Side-chain recognition of a Panacea domain by a helical minibinder

The target was a bacterial antitoxin SocA-like Panacea domain-containing protein, of which the sequence used may represent a single domain. The site was a mostly helical surface with adjoining loops, presenting aromatic, aliphatic and charged side chains.

Target sequence: MQIESYEQPYLNIENPANIDTVIELLVSKGEEIEKPISILKLHKLLYYIQAWHLALYDRPVLRERFQAWVHGPASRSVFDKFKKDKGMYDSLTLGDITRTNSLLSPEILFHVNEVLDVYMKYSGSELEDMTHQEDPWLKARADIPSYQSSENYIQESDMTIYYRARLV

The starting design was a minibinder of 85 residues, and the model could not place it on the target with confidence.

Starting sequence: MSKEEEIEEEFARFNEALNNFPLKNATIEEIEEKMESIFEAMKEFFEKNGLENSKIFESAEKHFRFRMAPKREEYLEYLEEEEEE

Folding the sequences together gives this model.
Amino acid sequence: MQIESYEQPYLNIENPANIDTVIELLVSKGEEIEKPISILKLHKLLYYIQAWHLALYDRPVLRERFQAWVHGPASRSVFDKFKKDKGMYDSLTLGDITRTNSLLSPEILFHVNEVLDVYMKYSGSELEDMTHQEDPWLKARADIPSYQSSENYIQESDMTIYYRARLV
Amino acid sequence: MSKEEEIEEEFARFNEALNNFPLKNATIEEIEEKMESIFEAMKEFFEKNGLENSKIFESAEKHFRFRMAPKREEYLEYLEEEEEE
């Protein structure tokens, strides 16, 4: 049991990334490549940023938790940020988001960019399909039919185990 | 150029080498050997610069392993598709 390993001075990331700063980075990247991201894609990219940080560093990078929704992992708090003006398939521009004065640490920025280099090429629907086939979402669904709504939380330990097993 | 920028550029070169690695007509062992050779070159770069015990190298190693995983999965899917003919 290695709970105490998370408290090493360097690797003890007690200060998670500011979610609005991460969202700003993601939306800016979509605008830069002239392929604005949808709300659906935003949720999936944030999920993979968290999932791979858990796999690589044994701790979350975002305070937000993800639930096993019909359309794949999603954050209630992120959904609530946009629900007044946007549906899940609507695209985001920098005018739609909260701008911050916060910066990501170099280590976190590097992590986010590495995840984007792998996943940014996929559509929101492609990312949704990928998450539907992966154990963390499947386990959080338990016996709930795939078409039925659920707010069950995806266990971060399941994310760590699953994605770490896929490392070479 | 700052040391951080130099390191980021070298890491990008290793990732480019990994992304451009051809899958056709290679065995899984040849693919793994090529991936390991790329990682060894990265390790030698960090050792040459006195960074082999740094947090920067630890992070670089973690993300190199992260990049290798989808490349291996892509190849295994390719092999499965050929066997199902």
């Amino acid at each position: 049991m290695q709970i105490e390993s998370y408290e090493q001075p360097y690797l003890n990331i007690e200060n998670p990334a500011n979610i609005d700063t991460v969202i700003e980075l993601l939306v800016s990247k979509g605008e830069e490549i002239e392929k604005p991201i949808s709300i659906l894609k935003l949720h999936k990219l944030l999920y993979y940023i968290q999932a791979w940080h858990l796999a690589l560093y044994d701790r979350p990078v975002l305070r937000e938790r993800f639930q096993a929704w019909v359309h794949g992992p999603a954050s209630r708090s992120v959904f609530d940020k946009f629900k007044k003006d946007k549906g899940m398939y609507d695209s985001l521009t920098l005018g739609d988001i909260t701008r911050t004065n916060s910066l990501l640490s170099p280590e976190i920025l590097f992590h986010v960019n590495e995840v984007l280099d792998v996943y940014m090429k996929y559509s929101g629907s492609e990312l949704e399909d990928m998450t539907h086939q992966e154990d963390p979402w499947l386990k959080a669904r338990a016996d709930i039919p795939s078409y039925q709504s659920s707010e069950n939380y995806i266990q971060e330990s399941d994310m760590t185990i699953y994605y770490r097993a896929r490392l070479v | 150029m700052s040391k951080e920028e130099e390191i980021e550029e070298e890491f990008a070169r290793f990732n480019e080498a990994l992304n451009n690695f051809p899958l056709k007509n290679a065995t899984i062992e040849e693919i793994e050997e090529k991936m390991e050779s790329i990682f060894e070159a990265m390790k030698e770069f960090f050792e040459k610069n006195g960074l082999e015990n740094s947090k920067i190298f630890e992070s670089a190693e973690k993300h190199f392993r992260f990049r290798m995983a989808p490349k291996r999965e892509e190849y295994l899917e390719y092999l499965e598709e050929e066997e199902e003919e």

All structures and binding outcomes here were predictions, with no affinity measurements behind them. Each variant was built on and compared with the parent, the best design up to that point. Mutations always refer to the binder.

(1) The variant p.Lys62Leu/p.Phe66Val placed aliphatic side chains at two positions in helix 3. Without a reliable pose for the parent, neither original residue had an assignable partner. The predicted outcome for engagement of the target was a loss. The variant also lacked a dependable pose, so contacts could not explain the result, and neither mutation could be blamed alone.

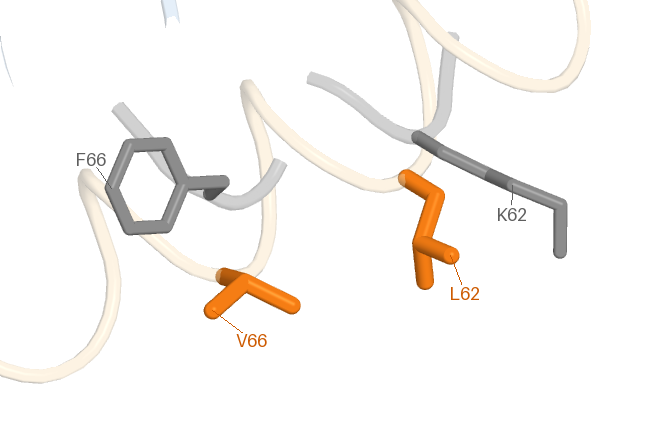
The mutations p.Lys62Leu/p.Phe66Val, with the old binder laid onto the new pose, old side chains in gray and new ones in orange; target residues, blue in the close-ups, are too distant to appear here. These views use one predicted model apiece and draw its polar contacts as dashes; some don't hold up in repeat predictions, and the text doesn't count them.

(2) The mutation p.Glu74Lys reversed a charge farther along helix 3, where the glutamate had no established contacts. The verdict of the calculation was that binding deteriorated. The binder's position remained uncertain, and the loss could not be traced to any pair of charges.

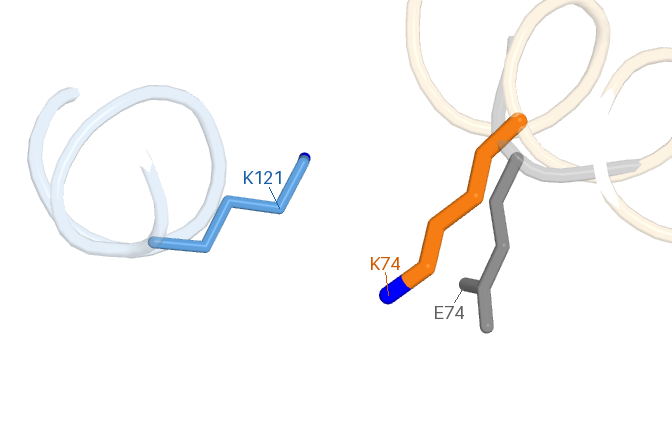
The mutation p.Glu74Lys and target Lys121, with the old binder laid onto the new pose.

(3) The mutation p.Phe66Tyr added a hydroxyl to an aromatic ring in helix 3 whose partners were unknown. It seemed to diminish predicted affinity. No trustworthy pose emerged, leaving it open whether the extra length or the polarity was responsible.

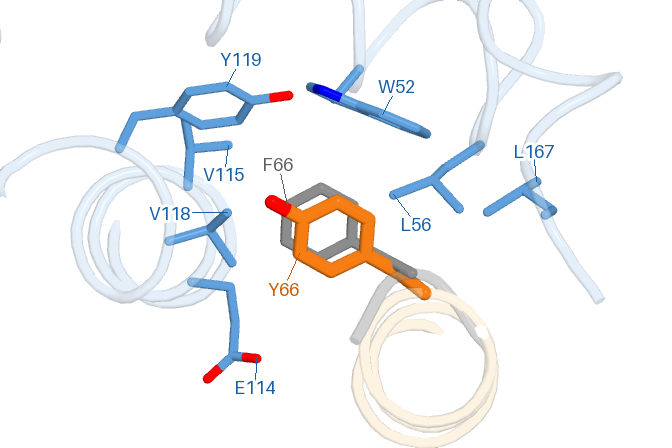
The mutation p.Phe66Tyr with target Trp52, Leu56, Glu114, Val115 and neighboring residues.

(4) The mutation p.Ala69Leu enlarged a small helix 3 side chain, again one with no assignable contacts. Carrying it, the design was expected to be a weaker binder than the parent. The complex was still too uncertain to show a cause.

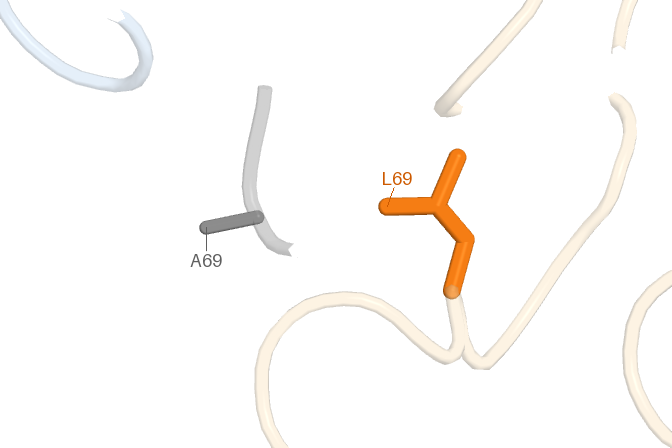
The mutation p.Ala69Leu, with the old binder laid onto the new pose and no target residue near enough to draw.

(5) The variant p.Asn15Tyr/p.Lys62Asn put an aromatic ring on helix 1 and a short, neutral amide in place of a lysine on helix 3. Neither old residue had a defined partner. For modelled engagement of the target, the result was a loss. This variant could not be placed reliably either, and the effects of its mutations were inseparable. The starting design remained the parent.

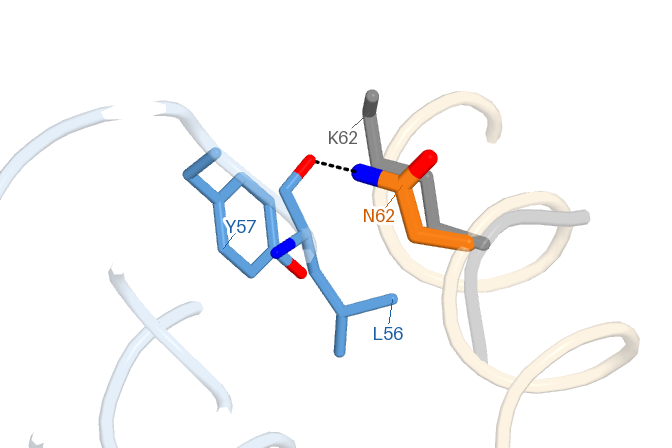
The mutation p.Lys62Asn with target Leu56 and Tyr57.

(6) The variant p.Ile28Leu/p.Phe66Met exchanged isomers in helix 2 and replaced the helix 3 ring with a flexible thioether chain. As before, the old residues had no known contacts. Here the calculation indicated that binding improved, and the variant became the parent. A confident pose appeared, with binder Met66 nestled among target Trp52, Leu56, Glu114 and Val115, while binder Leu28 made no consistent contact. An unbranched, nonpolar chain may have fitted this largely hydrophobic patch better than the rigid phenylalanine and tyrosine or the short valine. An indirect contribution from binder Leu28 could not be excluded.

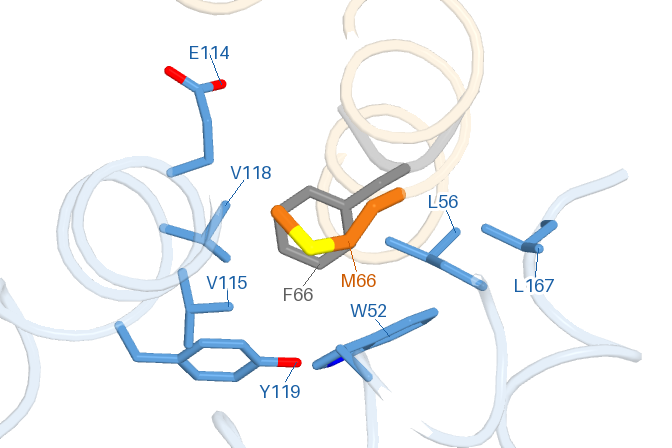
The mutation p.Phe66Met with target Trp52, Leu56, Glu114, Val115 and neighboring residues.

(7) The mutation p.Arg67Tyr replaced a helix 3 arginine that formed salt bridges with target Glu114 and Asp117 and also lay against the latter. It appeared to diminish predicted affinity sharply. The pose was no longer reliable. A neutral phenol cannot balance neighboring carboxylates as a guanidinium group can, which suggested that these salt bridges had anchored the helix.

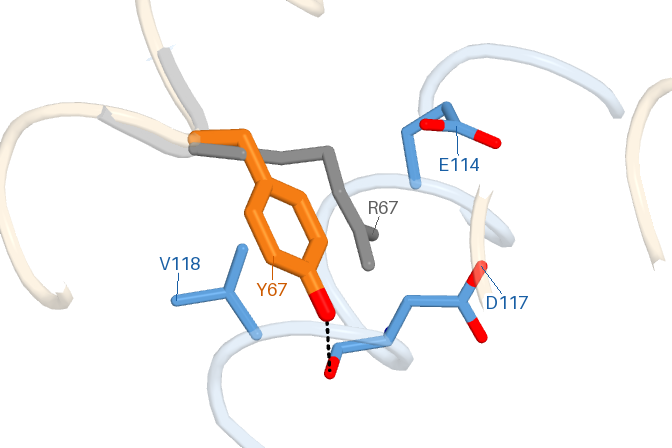
The mutation p.Arg67Tyr with target Glu114, Asp117 and Val118.

(8) The mutation p.Ser59Met lengthened a helix 3 residue that had been hydrogen-bonded to target Tyr57. With it, the design was predicted to bind more strongly than the parent, and it was carried forward. The hydrogen bond was gone, but the methionine rested against target Glu107 and Phe110. Covering an aromatic ring and the carbon stem of a glutamate was probably worth more than the small polar contact, for which water could compete.

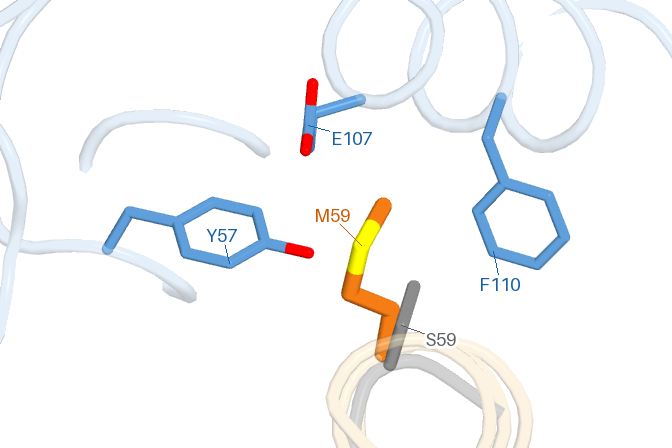
The mutation p.Ser59Met with target Tyr57, Glu107 and Phe110.

(9) The mutation p.Phe11Tyr added a hydroxyl to a helix 1 ring that leaned on target Phe110. The computed effect on engagement was an improvement, and the mutation was retained. The tyrosine kept the aromatic contact and also reached target Glu114, both touching it and forming a hydrogen bond. The gain plausibly came from giving a nearby carboxylate a donor without surrendering any existing packing.

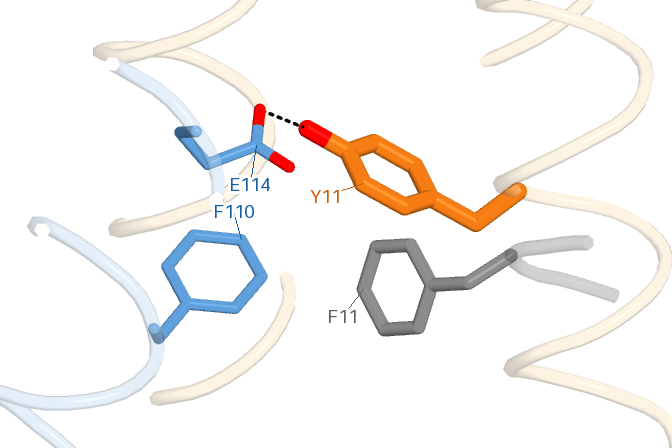
The mutation p.Phe11Tyr with target Phe110 and Glu114.

(10) The mutation p.Asn19Pro altered a helix 1 position that had no persistent contact with the target. The conclusion from the model was that binding deteriorated. The proline made no such contact either, so the interface offered no explanation. Proline lacks a backbone amide hydrogen and may have disturbed the helix.

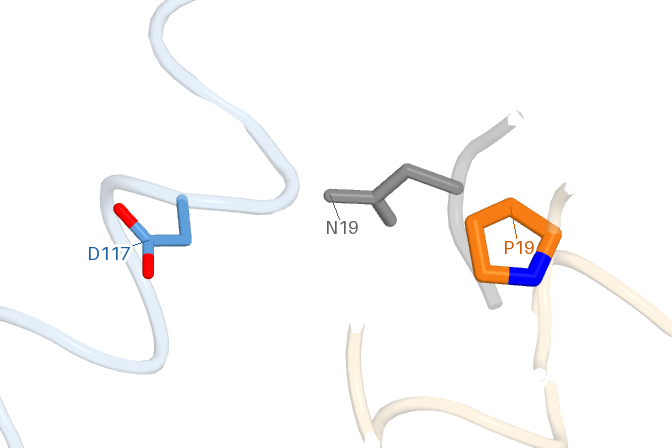
The mutation p.Asn19Pro with target Asp117.

(11) The variant p.Asn15Val/p.Ile56Glu changed two peripheral residues. In helix 1 the asparagine had grazed target Glu114, and in helix 3 the isoleucine had grazed target Phe110. The pair seemed to enhance predicted affinity, and both mutations entered the parent. Binder Val15 only brushed target Asp117, binder Glu56 had no lasting contact, and binder Arg67 lost packing against target Val118. These contacts did not account for the gain. Glutamate may have suited an exposed helical position better than isoleucine, but neither mutation was tested alone.

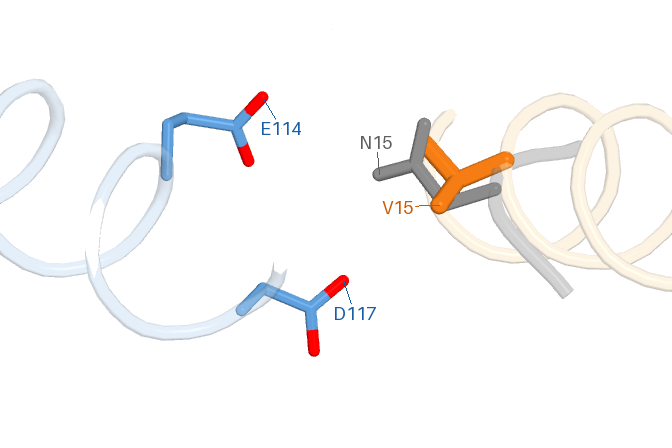
The mutation p.Asn15Val with target Glu114 and Asp117.

(12) The variant p.Glu4Gln/p.Pro70Val neutralized a helix 1 residue that was not engaged with the target and replaced a helix 3 proline that rested on target Val118. Carrying both, the design was expected to be a stronger binder, and it became the parent. Binder Gln4 remained unengaged, whereas binder Val70 touched both target Val118 and Tyr119. Elsewhere, binder Arg67 recovered its contact with target Val118, and binder Glu74 gained a hydrogen bond to target Tyr122. Restoring a backbone donor while keeping a nonpolar side chain may have seated this stretch of helix better, although the valine's share was not isolated.

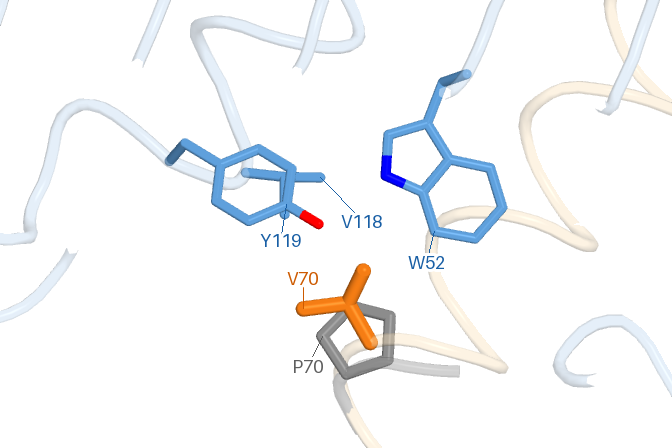
The mutation p.Pro70Val with target Trp52, Val118 and Tyr119.

(13) The mutation p.Met42Leu changed a helix 2 residue with no regular partner on the target. Predicted engagement was essentially unchanged, and the parent was kept. The leucine likewise stayed out of the interface, though binder Val70 lost its contact with target Tyr119. The binder apparently accommodated either hydrophobic side chain.

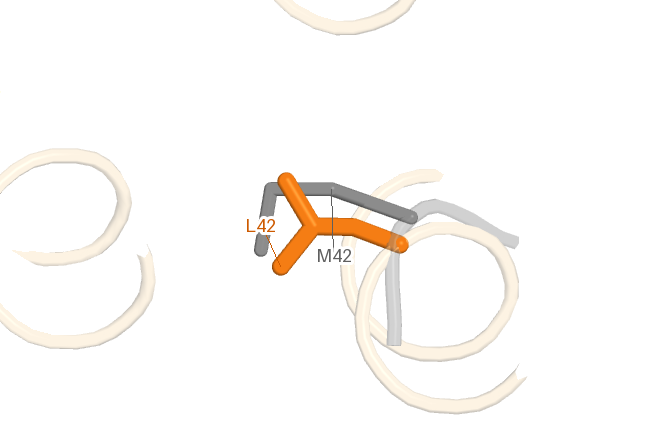
The mutation p.Met42Leu, with no target residue near enough to draw.

(14) The mutation p.Phe57Tyr added a hydroxyl to a helix 3 ring that made no sustained contact with the target. By the model's account, binding held roughly steady, and the mutation was not adopted. Unlike the tyrosine at binder position 11, this one found no target partner, which probably left its hydroxyl with nothing to contribute.

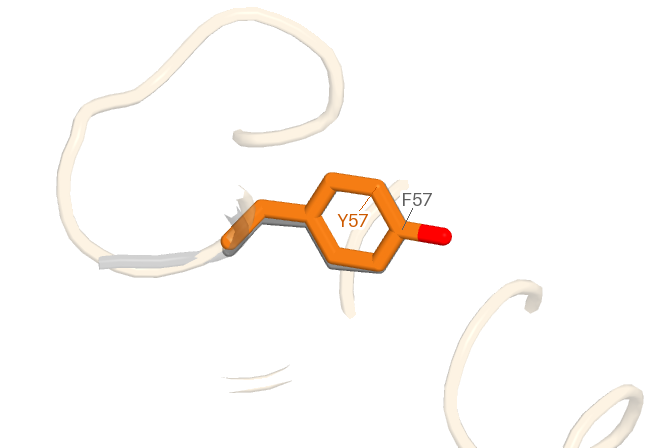
The mutation p.Phe57Tyr, with no target residue near enough to draw.

(15) The variant p.Lys55Arg/p.Arg67Asp changed two basic residues of helix 3. The lysine had lain against target Glu107 and formed a salt bridge with it. The arginine had bridged target Glu114 and Asp117 while contacting target Asp117 and Val118 along its length. The combination appeared to reduce predicted affinity severely. Binder Arg55 preserved the salt bridge to target Glu107, with its packing shifted to target Tyr10. Binder Asp67 lost the arginine's interactions and brought a negative charge close to target Glu114. Although the mutations came together, attraction turned into repulsion was the likelier cause, in keeping with variant 7.

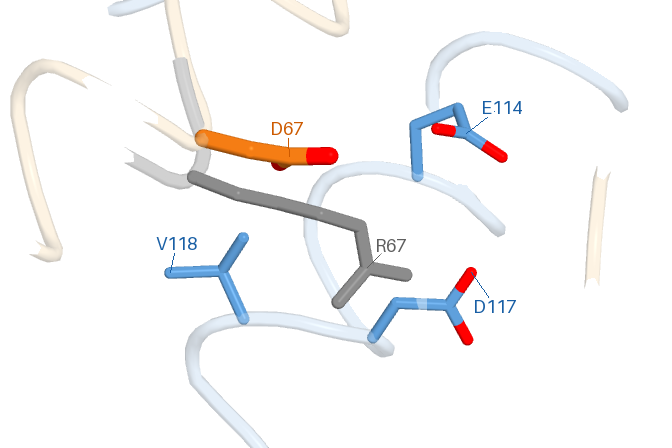
The mutation p.Arg67Asp with target Glu114, Asp117 and Val118.

(16) The variant p.Lys3Leu/p.Arg65Leu replaced two basic residues with leucine. The helix 1 lysine had no stable target contact, and the helix 3 arginine only skimmed target Leu167. The resulting design was predicted to bind about as well as the parent, which stayed in place. Binder Leu3 found no partner, and binder Leu65 touched target Leu167 just as lightly. Presumably neither position lay close enough for added hydrophobicity to help.

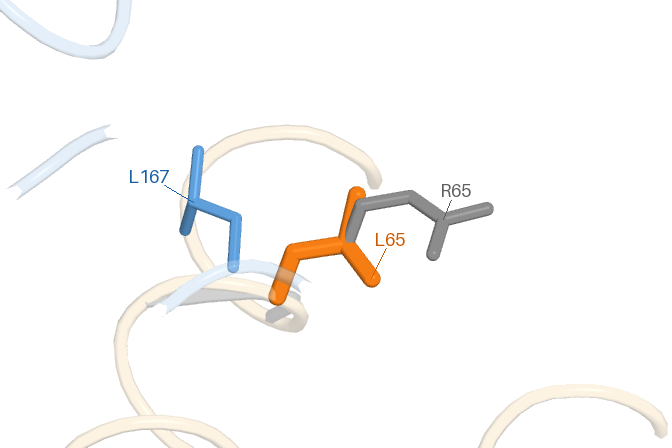
The mutation p.Arg65Leu with target Leu167.

(17) The variant p.Arg65Leu/p.Glu74Lys paired that helix 3 leucine with a charge reversal. The arginine had made slight contact with target Leu167, while the glutamate had a salt bridge to target Lys121 and a hydrogen bond to target Tyr122. The computed outcome for engagement was no appreciable change, and the parent was retained. Binder Leu65 remained marginal, and binder Lys74 gave up both polar interactions to lie against target Tyr122. Packing was also lost between binder Val70 and target Tyr119, and between binder Glu73 and target Arg166. This end of the interface seemed tolerant of rearrangement.

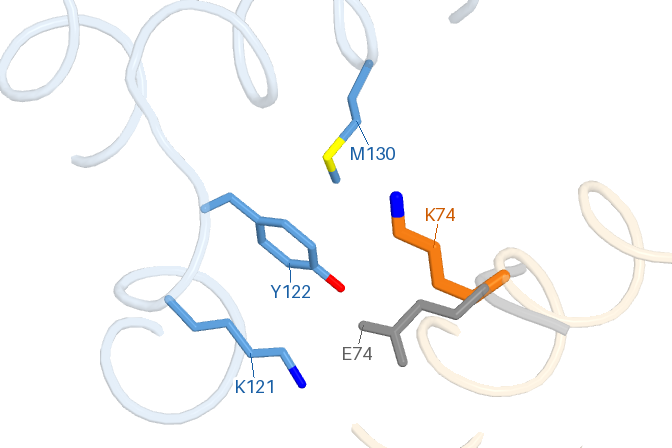
The mutation p.Glu74Lys with target Lys121, Tyr122 and Met130.

(18) The mutation p.Glu74Lys, made alone, removed the same helix 3 links to target Lys121 and Tyr122. Predicted binding again held about level, and the parent was unchanged. The lysine settled against target Tyr122, perhaps offsetting polar bonds that were worth little at an exposed edge. The same mutation had been unfavorable in variant 2, on a parent with no reliable pose, so its effect evidently depended on the background.

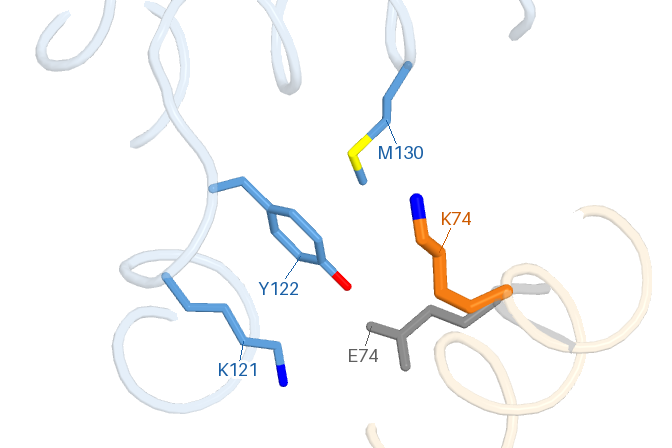
The single mutation p.Glu74Lys with target Lys121, Tyr122 and Met130.

The best design overall was variant 12, which carried p.Glu4Gln/p.Phe11Tyr/p.Asn15Val/p.Ile28Leu/p.Ile56Glu/p.Ser59Met/p.Phe66Met/p.Pro70Val. It was predicted to bind far better than the starting design, and its interface was modelled with confidence.

Final sequence: MSKQEEIEEEYARFVEALNNFPLKNATLEEIEEKMESIFEAMKEFFEKNGLENSKEFEMAEKHFRMRMAVKREEYLEYLEEEEEE

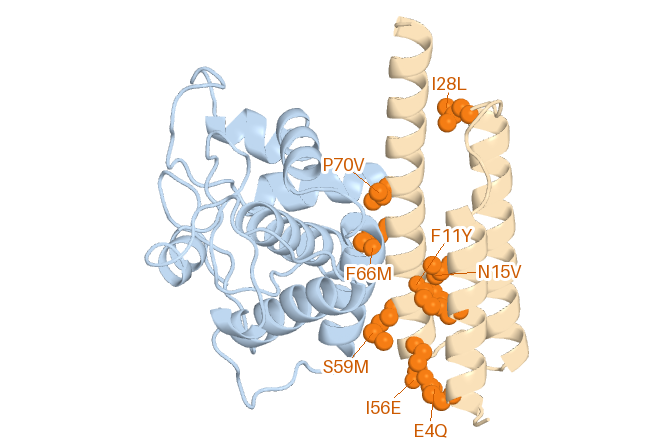
The whole final complex, with the target in pale blue, the binder in pale orange and the side chains that differ from the start as orange spheres.

The predictions favored a binder that laid helix 3 along the site, supported from helix 1 by a tyrosine at position 11 that met target Phe110 and hydrogen-bonded to target Glu114. The best-supported requirement was a long, positive side chain at binder position 67, facing target Glu114 and Asp117. Flexible nonpolar chains were favored at binder position 59, over target Glu107 and Phe110, and at position 66, against target Trp52, Leu56 and Val115. Valine suited binder position 70, beside target Val118 and Tyr119, though the evidence for positions 66 and 70 came from paired mutations.

Residues inherited from the start completed the modelled interface, with their individual importance less well established. Binder Lys55 paired with target Glu107, and binder Lys62 hydrogen-bonded to the backbone of target Leu56. Binder His63 sat among target Leu56, Tyr57, Phe110, His111 and Glu114, with a hydrogen bond to target His111. At the target's C-terminus, binder Ala69 contacted target Arg166 and Leu167, binder Arg72 bonded to the backbone of target Arg166 and Val168, and binder Glu73 formed a salt bridge with target Arg166. Binder position 74 accepted either charge in this setting.

Above all, the predictions argued against an acidic or neutral aromatic residue at binder position 67. They also disfavored proline at position 19 and, on the weaker evidence of uncertain poses, tyrosine at position 66 and leucine at position 69. Added hydrophobic groups or hydroxyls offered little predicted benefit where no target partner lay within reach.